# Fitting a nanobody to an acidic and hydrophobic site on ribosomal protein uL23

A surface that mixes carboxylates with exposed hydrophobic side chains poses a double problem: a binder must cover the nonpolar groups without stranding charges away from water. The large ribosomal subunit protein uL23 of *Natranaerobius thermophilus* presents such a site, approached here with a nanobody. All structures and changes in binding below are computational predictions, unconfirmed by measurement.

Target sequence: MDPRDVIIKPWITEQSTDQMEENKYTFVVAKDANKTQIKDAVQKLFGVKVKQVNTMNMKGKPKRLGIYQGKTPSWKKAIITLTDDSKAIDLFE

Starting nanobody: QLQLVESGGGLVQAGGSMRLSCAASRNVDINIFGWHRQAPGKQRELVAKISKHYTYAADSVKGRFTISRDNTKNTVYLQMNSLKVEDTAVYYCAALSYYTYLTYWGQGTQVTVSS

Computed backbone of the complex, before any changes:
């Protein structure tokens, strides 16, 4: 699977930015991607050394848009821990 | 629309110091500011970044460059000490917002370190 199909986008929140102090980076990933595919994709895309991948399935949330009611899509979150000697992931690019 | 404006660049002798500033044109929720640089013929590289509780500096500049921010002025600074000729580059300010998921870039400011 193409790494760009595995790693969809960074997930940026106050918590995920605070976790960068611990060499952790959070991404939205393909729902069918496993930890091995995610590790390989991150290493290839960013040229970094991955120590660990944790994944979780995130439930969609109810939302309202005017008269319409629905919910946000479910998605897969991956938390990537880099090795101590890895360079940082550049989230700006 | 958000604009980032860098200032403070110029010519400096090796061993000298320089401070870059980057001002955001409006008050927005910016999670992370960063400084990148691009030397002639090289890829643009991350130099430093700052969030609410965390700063980072690349190994090539660690101990010499310090990033800081003033949230009341929507401004980020890069203090560059012990400058070397290899620090010569165009320096770009960048900002990342968790509300828009957009990255914002400044136009760049030239830093030239002469021996």
């Amino acid at each position: 699977m193409d790494p760009r199909d595995v790693i969809i986008k960074p997930w940026i929140t106050e918590q995920s930015t605070d976790q960068m102090e611990e060499n952790k980076y959070t991404f939205v990933v393909a729902k069918d991607a496993n930890k091995t595919q995610i590790k390989d994709a991150v290493q290839k895309l960013f040229g970094v050394k991955v120590k660990q991948v944790n994944t979780m399935n995130m439930k969609g949330k109810p939302k309202r848009l005017g008269i319409y009611q629905g919910k946000t899509p479910s998605w897969k979150k991956a938390i990537i821990t880099l090795t101590d000697d890895s360079k940082a992931i550049d989230l700006f690019e | 629309q958000l604009q980032l404006v860098e200032s403070g660049g110029g010519l400096v002798q090796a061993g000298g110091s320089m401070r870059l500033s980057c001002a955001a044109s409006r008050n927005v929720d910016i999670n992370i500011f960063g400084w990148h640089r691009q030397a002639p013929g090289k890829q643009r590289e991350l130099v430093a970044k700052i969030s609410k509780h965390y700063t980072y500096a690349a190994d090539s500049v660690k101990g010499r460059f310090t990033i800081s921010r003033d949230n009341t002025k929507n401004t980020v600074y890069l203090q560059m000490n012990s400058l070397k000729v290899e620090d010569t580059a165009v320096y770009y300010c960048a900002a990342l917002s968790y509300y828009t998921y957009l990255t914002y870039w400044g136009q760049g400011t030239q830093v030239t370190v002469s021996s």

Numbering is sequential along each chain and follows no antibody scheme. In the starting model, binder Ile32, His36, Leu46, Lys49, Ala94, Leu96, Thr103 and Trp105 surround target Phe92, while the binder's CDR2 loop meets the helical target residues Glu14, Asp18, Met20 and Glu21. Each mutant is built on and compared with the reference, the best design so far. Mutated residues always belong to the binder, and their contact partners to the target.

## Gly34Leu and Tyr54Phe

The first mutant has leucine in place of Gly34, a CDR1 residue grazing Phe92, and phenylalanine in place of Tyr54, which rests against Met20 and Glu21. With these installed, the nanobody is predicted to prove a far inferior binder. No reliable binding mode emerges. Leucine may crowd Phe92, although the pairing prevents firm attribution.

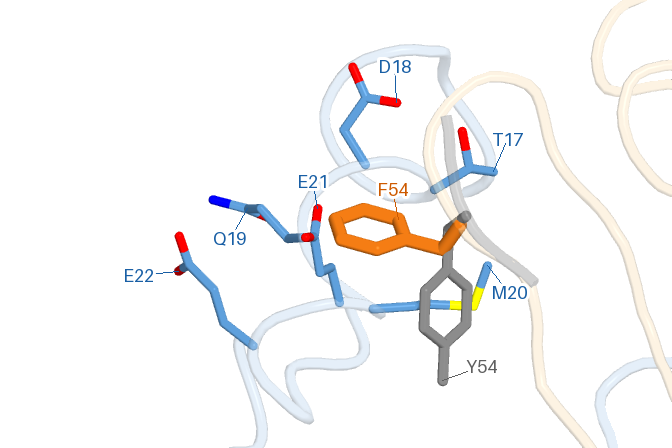
Phenylalanine (orange) in place of Tyr54 (gray) is overlaid on the reference pose beside target residues Thr17 through Glu22 (blue). These views use one predicted model apiece and draw its polar contacts as dashes; the discussion ignores those that don't recur across predictions.

## Tyr54Phe and Leu96Asp

Phenylalanine in place of Tyr54, beside Met20 and Glu21, now accompanies aspartate in place of Leu96, a CDR3 residue contacting Ile12, Leu91 and Phe92. This mutant is computed to engage the target far less strongly than the reference does. Its placement is uncertain, but burying a carboxylate among hydrophobic side chains is probably costly.

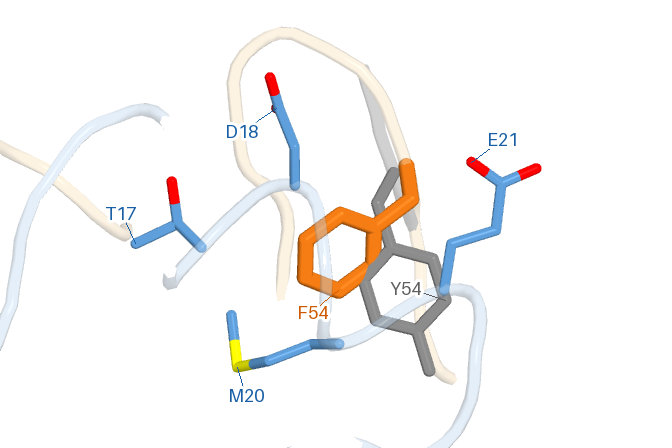
Phenylalanine in place of Tyr54 is overlaid on the reference pose near target Met20 and Glu21.

## Tyr54Val, Tyr56Ser and Thr103Asn

This mutant carries valine in place of Tyr54, serine in place of Tyr56 and asparagine in place of Thr103. The tyrosines cover Met20, Glu21 and Ala88, while Thr103 touches Phe92 and hydrogen-bonds to its backbone. Predicted affinity relative to the reference falls. The new contacts are unresolved, and lost aromatic packing is only one possible cause.

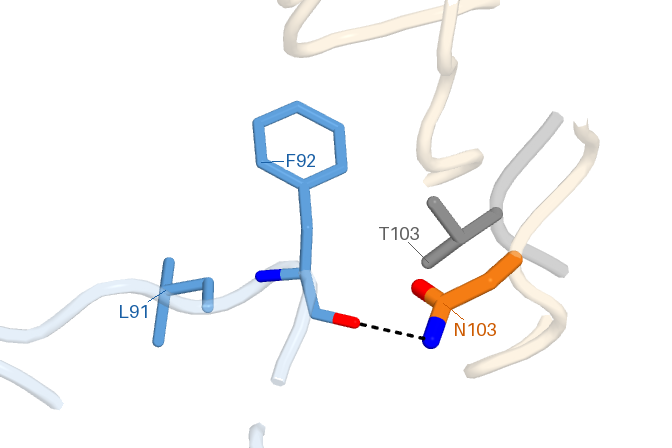
Asparagine in place of Thr103 appears with target Leu91 and Phe92.

## Asn31Val and Tyr98Glu

Valine in place of Asn31 and glutamate in place of Tyr98 alter CDR1 and CDR3 residues that both lean on Ile12. After these mutations, the binder is expected to show near parity with the reference, which remains the starting design. Val31 meets Thr17, Glu98 only skims Ile12 through Glu14, and binder Tyr101 gains a hydrogen bond to the Ile12 backbone. The gains may offset the packing surrendered.

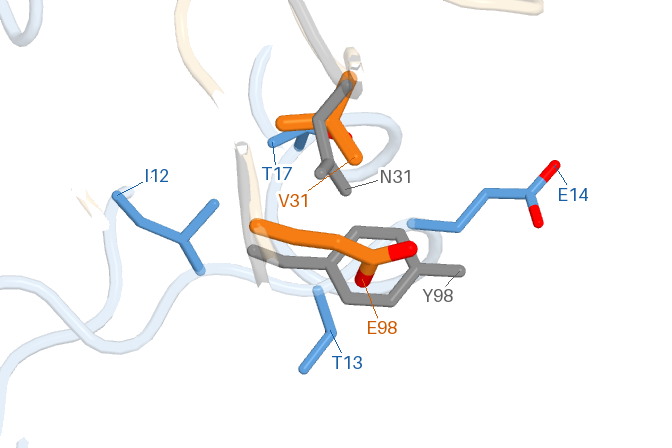
Valine and glutamate in place of Asn31 and Tyr98 appear with target Ile12, Thr13, Glu14 and Thr17.

## Gly34Met, Ser51Arg and Tyr98Trp

Here methionine stands in place of Gly34, arginine in place of Ser51 and tryptophan in place of Tyr98. Gly34 and Ser51 lightly touch Phe92 and Thr17 respectively, and Tyr98 covers Ile12. With the reference as baseline, the combination sharply lowers modelled affinity. No dependable pose results; since every side chain grows, crowding is plausible.

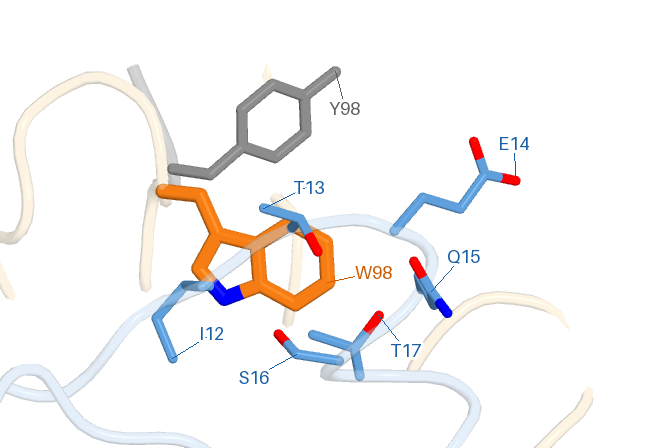
Tryptophan in place of Tyr98 is overlaid on the reference pose beside target Ile12 through Thr17.

## Tyr54Gly and Tyr56Ser

Glycine in place of Tyr54 and serine in place of Tyr56 change the CDR2 residues facing Met20, Glu21 and Ala88. With both installed, the nanobody is predicted to be a much poorer binder. It cannot be positioned with confidence. Removing both rings probably sacrifices packing, and glycine may also loosen the loop.

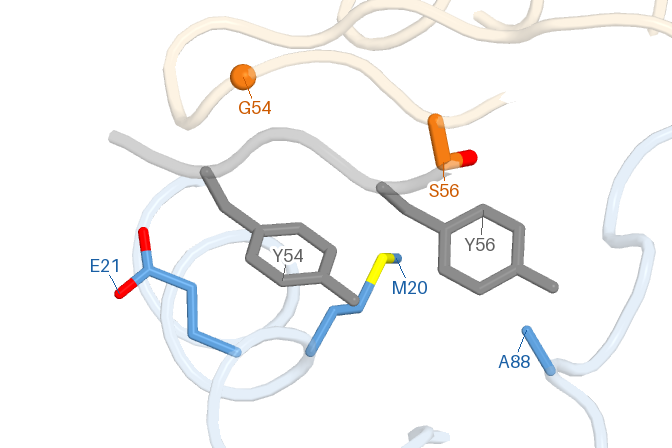
Glycine and serine in place of Tyr54 and Tyr56 appear with target Met20, Glu21 and Ala88.

## Tyr98Glu and Thr103Ala

Glutamate in place of Tyr98, which covers Ile12, is paired with alanine in place of Thr103, which hydrogen-bonds to the Phe92 backbone. This mutant is computed to engage the target more strongly, and it becomes the reference.

Ala103 still contacts Phe92 without the hydrogen bond, Glu98 merely brushes Ile12, and binder Leu96 leaves Ile12. Target Glu93 gains a salt bridge with framework Arg44 and contact with Trp105. The smaller alanine may let the target's C-terminus settle against the framework, although neither mutation is tested alone.

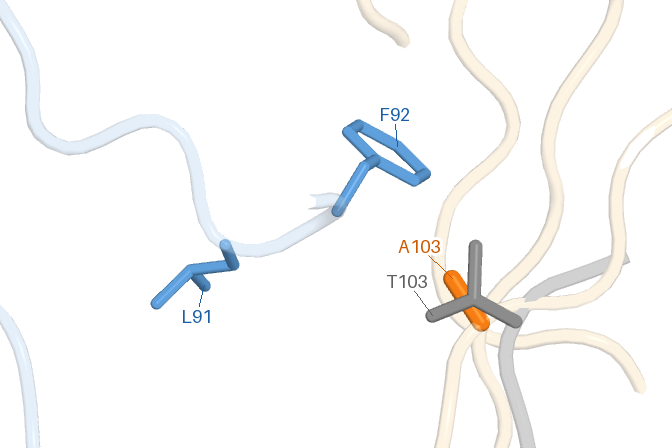
Alanine in place of Thr103 appears with target Leu91 and Phe92.

## Ser51His and Tyr54His

Histidine is introduced in place of both Ser51, now hydrogen-bonded to Asp18, and Tyr54, which lies over Met20 and Glu21. Predicted affinity relative to the reference falls steeply. No trustworthy geometry is available, but a ring at position 51 may fit poorly where serine closely approaches the helix, as may the earlier arginine.

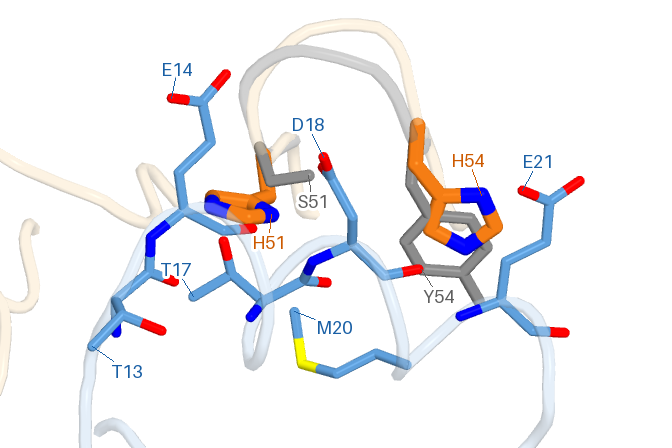
Histidines in place of Ser51 and Tyr54 are overlaid on the reference pose near target Thr17, Asp18, Met20 and Glu21.

## Asn31Val and Phe33Tyr

In CDR1, valine in place of Asn31, which contacts Ile12, joins tyrosine in place of Phe33, which scarcely reaches Phe92. After these mutations, the binder shows a predicted gain in affinity, and both enter the reference.

Val31 lies against Thr13, Glu14 and Thr17, while Tyr33 stays peripheral. Binder Glu98 and Tyr99 now touch Thr13, and Tyr99 forms a main-chain hydrogen bond with Ile12. Closer seating of both loops may explain the gain. Valine's earlier appearance in a neutral mutant suggests that context matters.

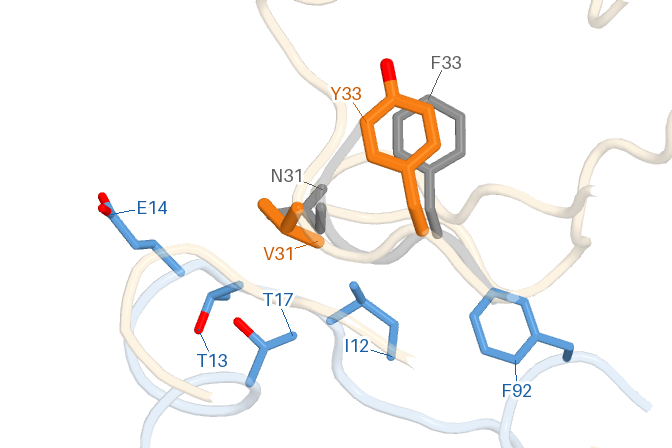
Valine and tyrosine in place of Asn31 and Phe33 appear with target Ile12, Thr13, Glu14, Thr17 and Phe92.

## Ile32Leu, His53Arg and Leu96Arg

This mutant has leucine in place of Ile32, arginine in place of His53 and arginine in place of Leu96. Ile32 contacts Thr17 and Phe92, His53 hydrogen-bonds to Asp18, and Leu96 in this reference touches Ile12, Leu91 and Phe92. Against that baseline, the set raises computed affinity and is carried forward.

Leu32 additionally reaches Leu91, and Arg53 bonds to Asp18 through its own backbone. Arg96 lies against Ile12 and Phe92 while hydrogen-bonding to the Leu91 backbone. Binder Lys49 gains contact with Met20 and hydrogen bonds to Tyr25 and the Ile89 backbone, although Tyr101 leaves Pro10. Unlike aspartate, arginine at position 96 plausibly preserves packing through its long aliphatic stem, with a charge that suits an acidic site.

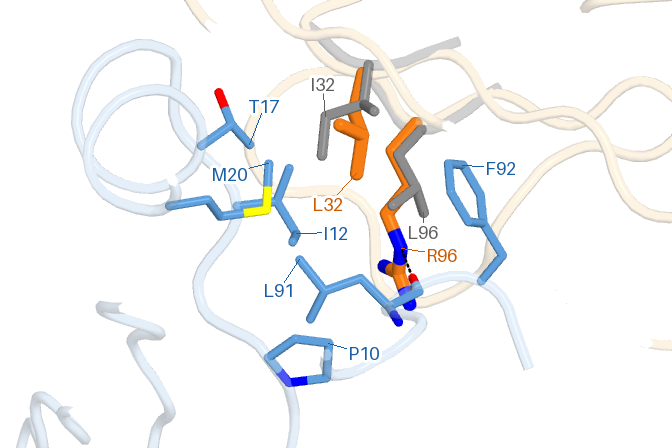
Leucine and arginine in place of Ile32 and Leu96 appear with target Ile12, Thr17, Leu91 and Phe92.

## Tyr33Phe and Tyr54Phe

Phenylalanine stands in place of both Tyr33, at the margin of Phe92, and Tyr54, against Met20 and Glu21. With these installed, the nanobody is predicted to be a roughly equivalent binder, so the reference stands. Both rings keep their contacts, suggesting that neither hydroxyl is essential. Binder Lys52 loses its salt bridge to Glu14, Asp29 approaches that like charge, and Arg96 leaves Phe92, without evident net cost.

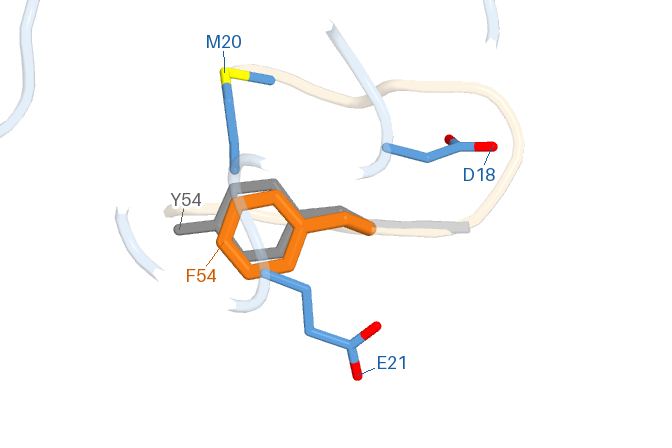
Phenylalanine in place of Tyr54 appears with target Asp18, Met20 and Glu21.

## Lys49Arg and Arg53Lys

Arginine in place of Lys49 accompanies lysine in place of Arg53. Lys49 contacts Met20, Tyr25, Ile89 and Phe92, and Arg53 contacts Asp18. The mutant is modelled to engage the target about as strongly as the reference does, and is not retained. Arg49 keeps Met20 and Tyr25 but releases Ile89 and Phe92, whereas Lys53 forms a salt bridge with Asp18. These and other contact exchanges apparently cancel.

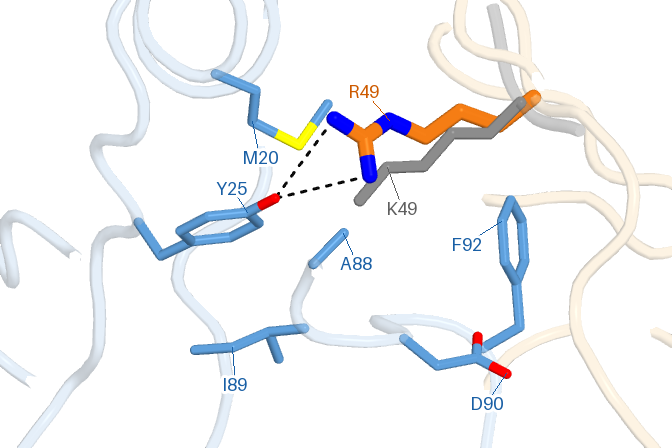
Arginine in place of Lys49 appears with target Met20, Tyr25, Ile89 and Phe92.

## Tyr54Ala and Tyr101Asp

Alanine in place of Tyr54, over Met20 and Glu21, is combined with aspartate in place of Tyr101, a CDR3 residue resting on Lys9. Predicted affinity rises, and this mutant becomes the reference.

Asp101 forms a salt bridge with Lys9, and Ala54 retains both helix contacts. Binder Leu32 gains packing against Met20 and Ser51 against Asp18, while Lys52 loses its bridge to Glu14. Charge pairing, a closer approach to the helix, or both may be responsible.

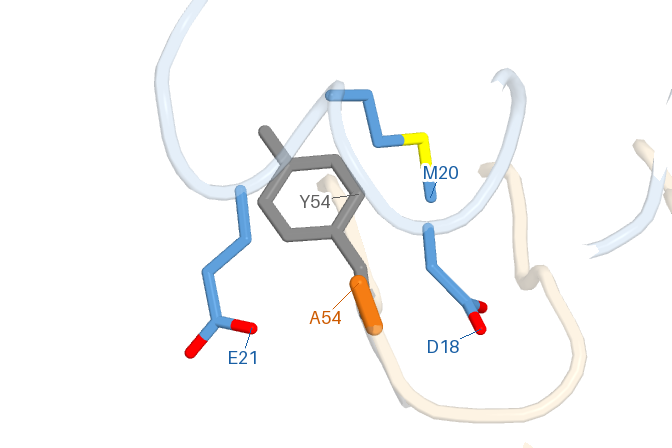
Alanine in place of Tyr54 appears with target Asp18, Met20 and Glu21.

## Gly34Ala, Arg53Ser and Ala54Asn

The mutations are alanine in place of Gly34, which grazes Phe92, serine in place of Arg53, beside Asp18, and asparagine in place of Ala54, against Met20 and Glu21. After these, the binder shows a large predicted loss in affinity.

Ser53 and Asn54 both hydrogen-bond to Asp18, but Asn54 leaves Met20. Ala34 presses on Phe92, while binder Leu46 loses Asp90 and Phe92, and Lys49 its bond to Ile89. Even a methyl group may displace Phe92, consistent with the leucine and methionine mutants, though position 34 never changes alone.

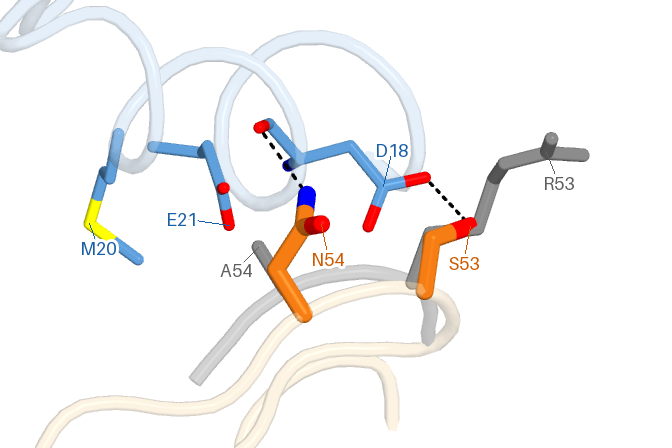
Serine and asparagine in place of Arg53 and Ala54 appear with target Asp18, Met20 and Glu21.

## Leu32Phe and Tyr56Trp

Phenylalanine in place of Leu32, which touches Thr17, Met20, Leu91 and Phe92, comes with tryptophan in place of Tyr56, which touches Ala88. With the reference as baseline, the pair lowers computed affinity. Phe32 keeps the same partners, but Trp56 finds no stable contact, and binder Lys49 loses Met20 and Tyr25. The larger rings may disturb that lysine, outweighing the restored bridge from Lys52 to target Glu14.

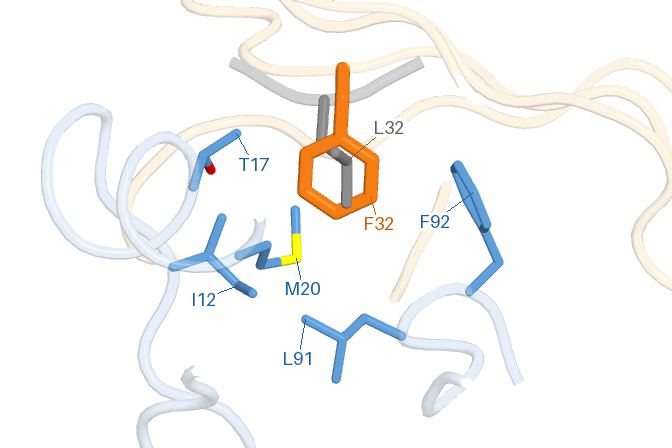
Phenylalanine in place of Leu32 appears with target Thr17, Met20, Leu91 and Phe92.

## Arg96Ile and Ser97Leu

Isoleucine in place of Arg96, which contacts Ile12, Phe92 and the Leu91 backbone, joins leucine in place of Ser97, which skims Ile12. With both installed, the nanobody is expected to prove a comparable binder, and the reference is unchanged. Ile96 nestles against Ile12, Leu91 and Phe92, Leu97 remains marginal, and Asp101 loses its bridge to Lys9. Nonpolar packing may compensate for the lost polar bonds.

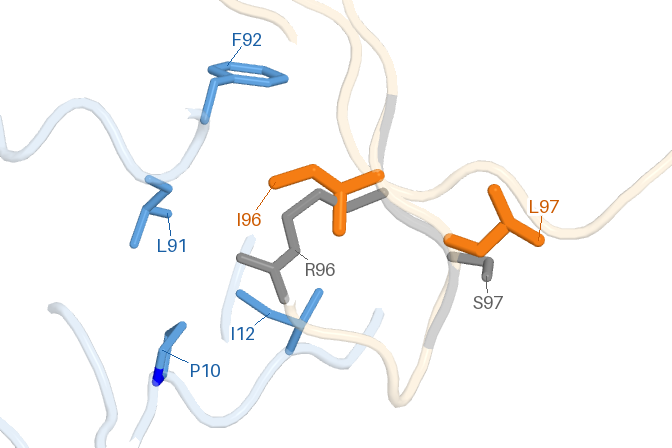
Isoleucine and leucine in place of Arg96 and Ser97 appear with target Pro10, Ile12, Leu91 and Phe92.

## The resulting design and the preferences of the site

The best design carries Val31, Leu32, Tyr33, Arg53, Ala54, Arg96, Glu98, Asp101 and Ala103. Its interface is confidently modelled, and it is predicted to bind far better than the starting nanobody.

Final sequence: QLQLVESGGGLVQAGGSMRLSCAASRNVDIVLYGWHRQAPGKQRELVAKISKRATYAADSVKGRFTISRDNTKNTVYLQMNSLKVEDTAVYYCAARSEYTDLAYWGQGTQVTVSS

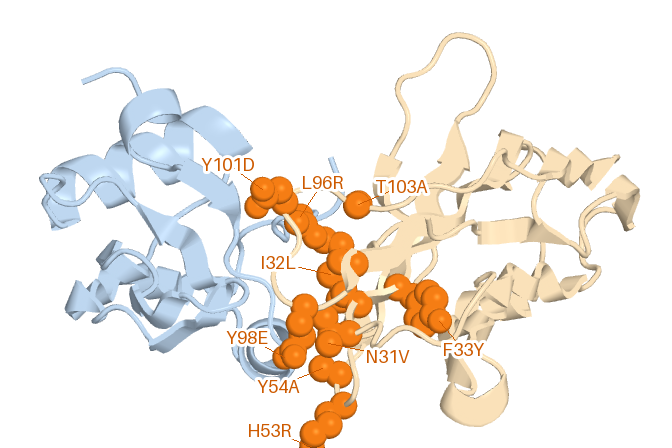
The final complex shows the target in pale blue and the binder in pale orange, with mutated side chains as orange spheres.

Because the mutations come in groups, individual preferences remain inferences. The predictions favor an enclosure for target Phe92 built from binder Leu32, His36, Leu46, Lys49, Ala94, Ala103 and Trp105, with glycine at position 34 leaving room. Position 96 completes it with an aliphatic surface, supplied by arginine, leucine or isoleucine.

Along the target helix, they favor binder Val31, a small hydrogen-bonding Ser51, a basic residue at 53 and alanine at 54, where tyrosine and phenylalanine are also accommodated. At the rim, binder Arg44 and Asp101 complement target Glu93 and Lys9, Tyr56 covers Ala88, and Tyr99 pairs with the Ile12 backbone. The predictions argue against enlarging binder position 34 or 51, placing a carboxylate at 96, replacing Tyr56 with serine, or enlarging positions 32 and 56 together.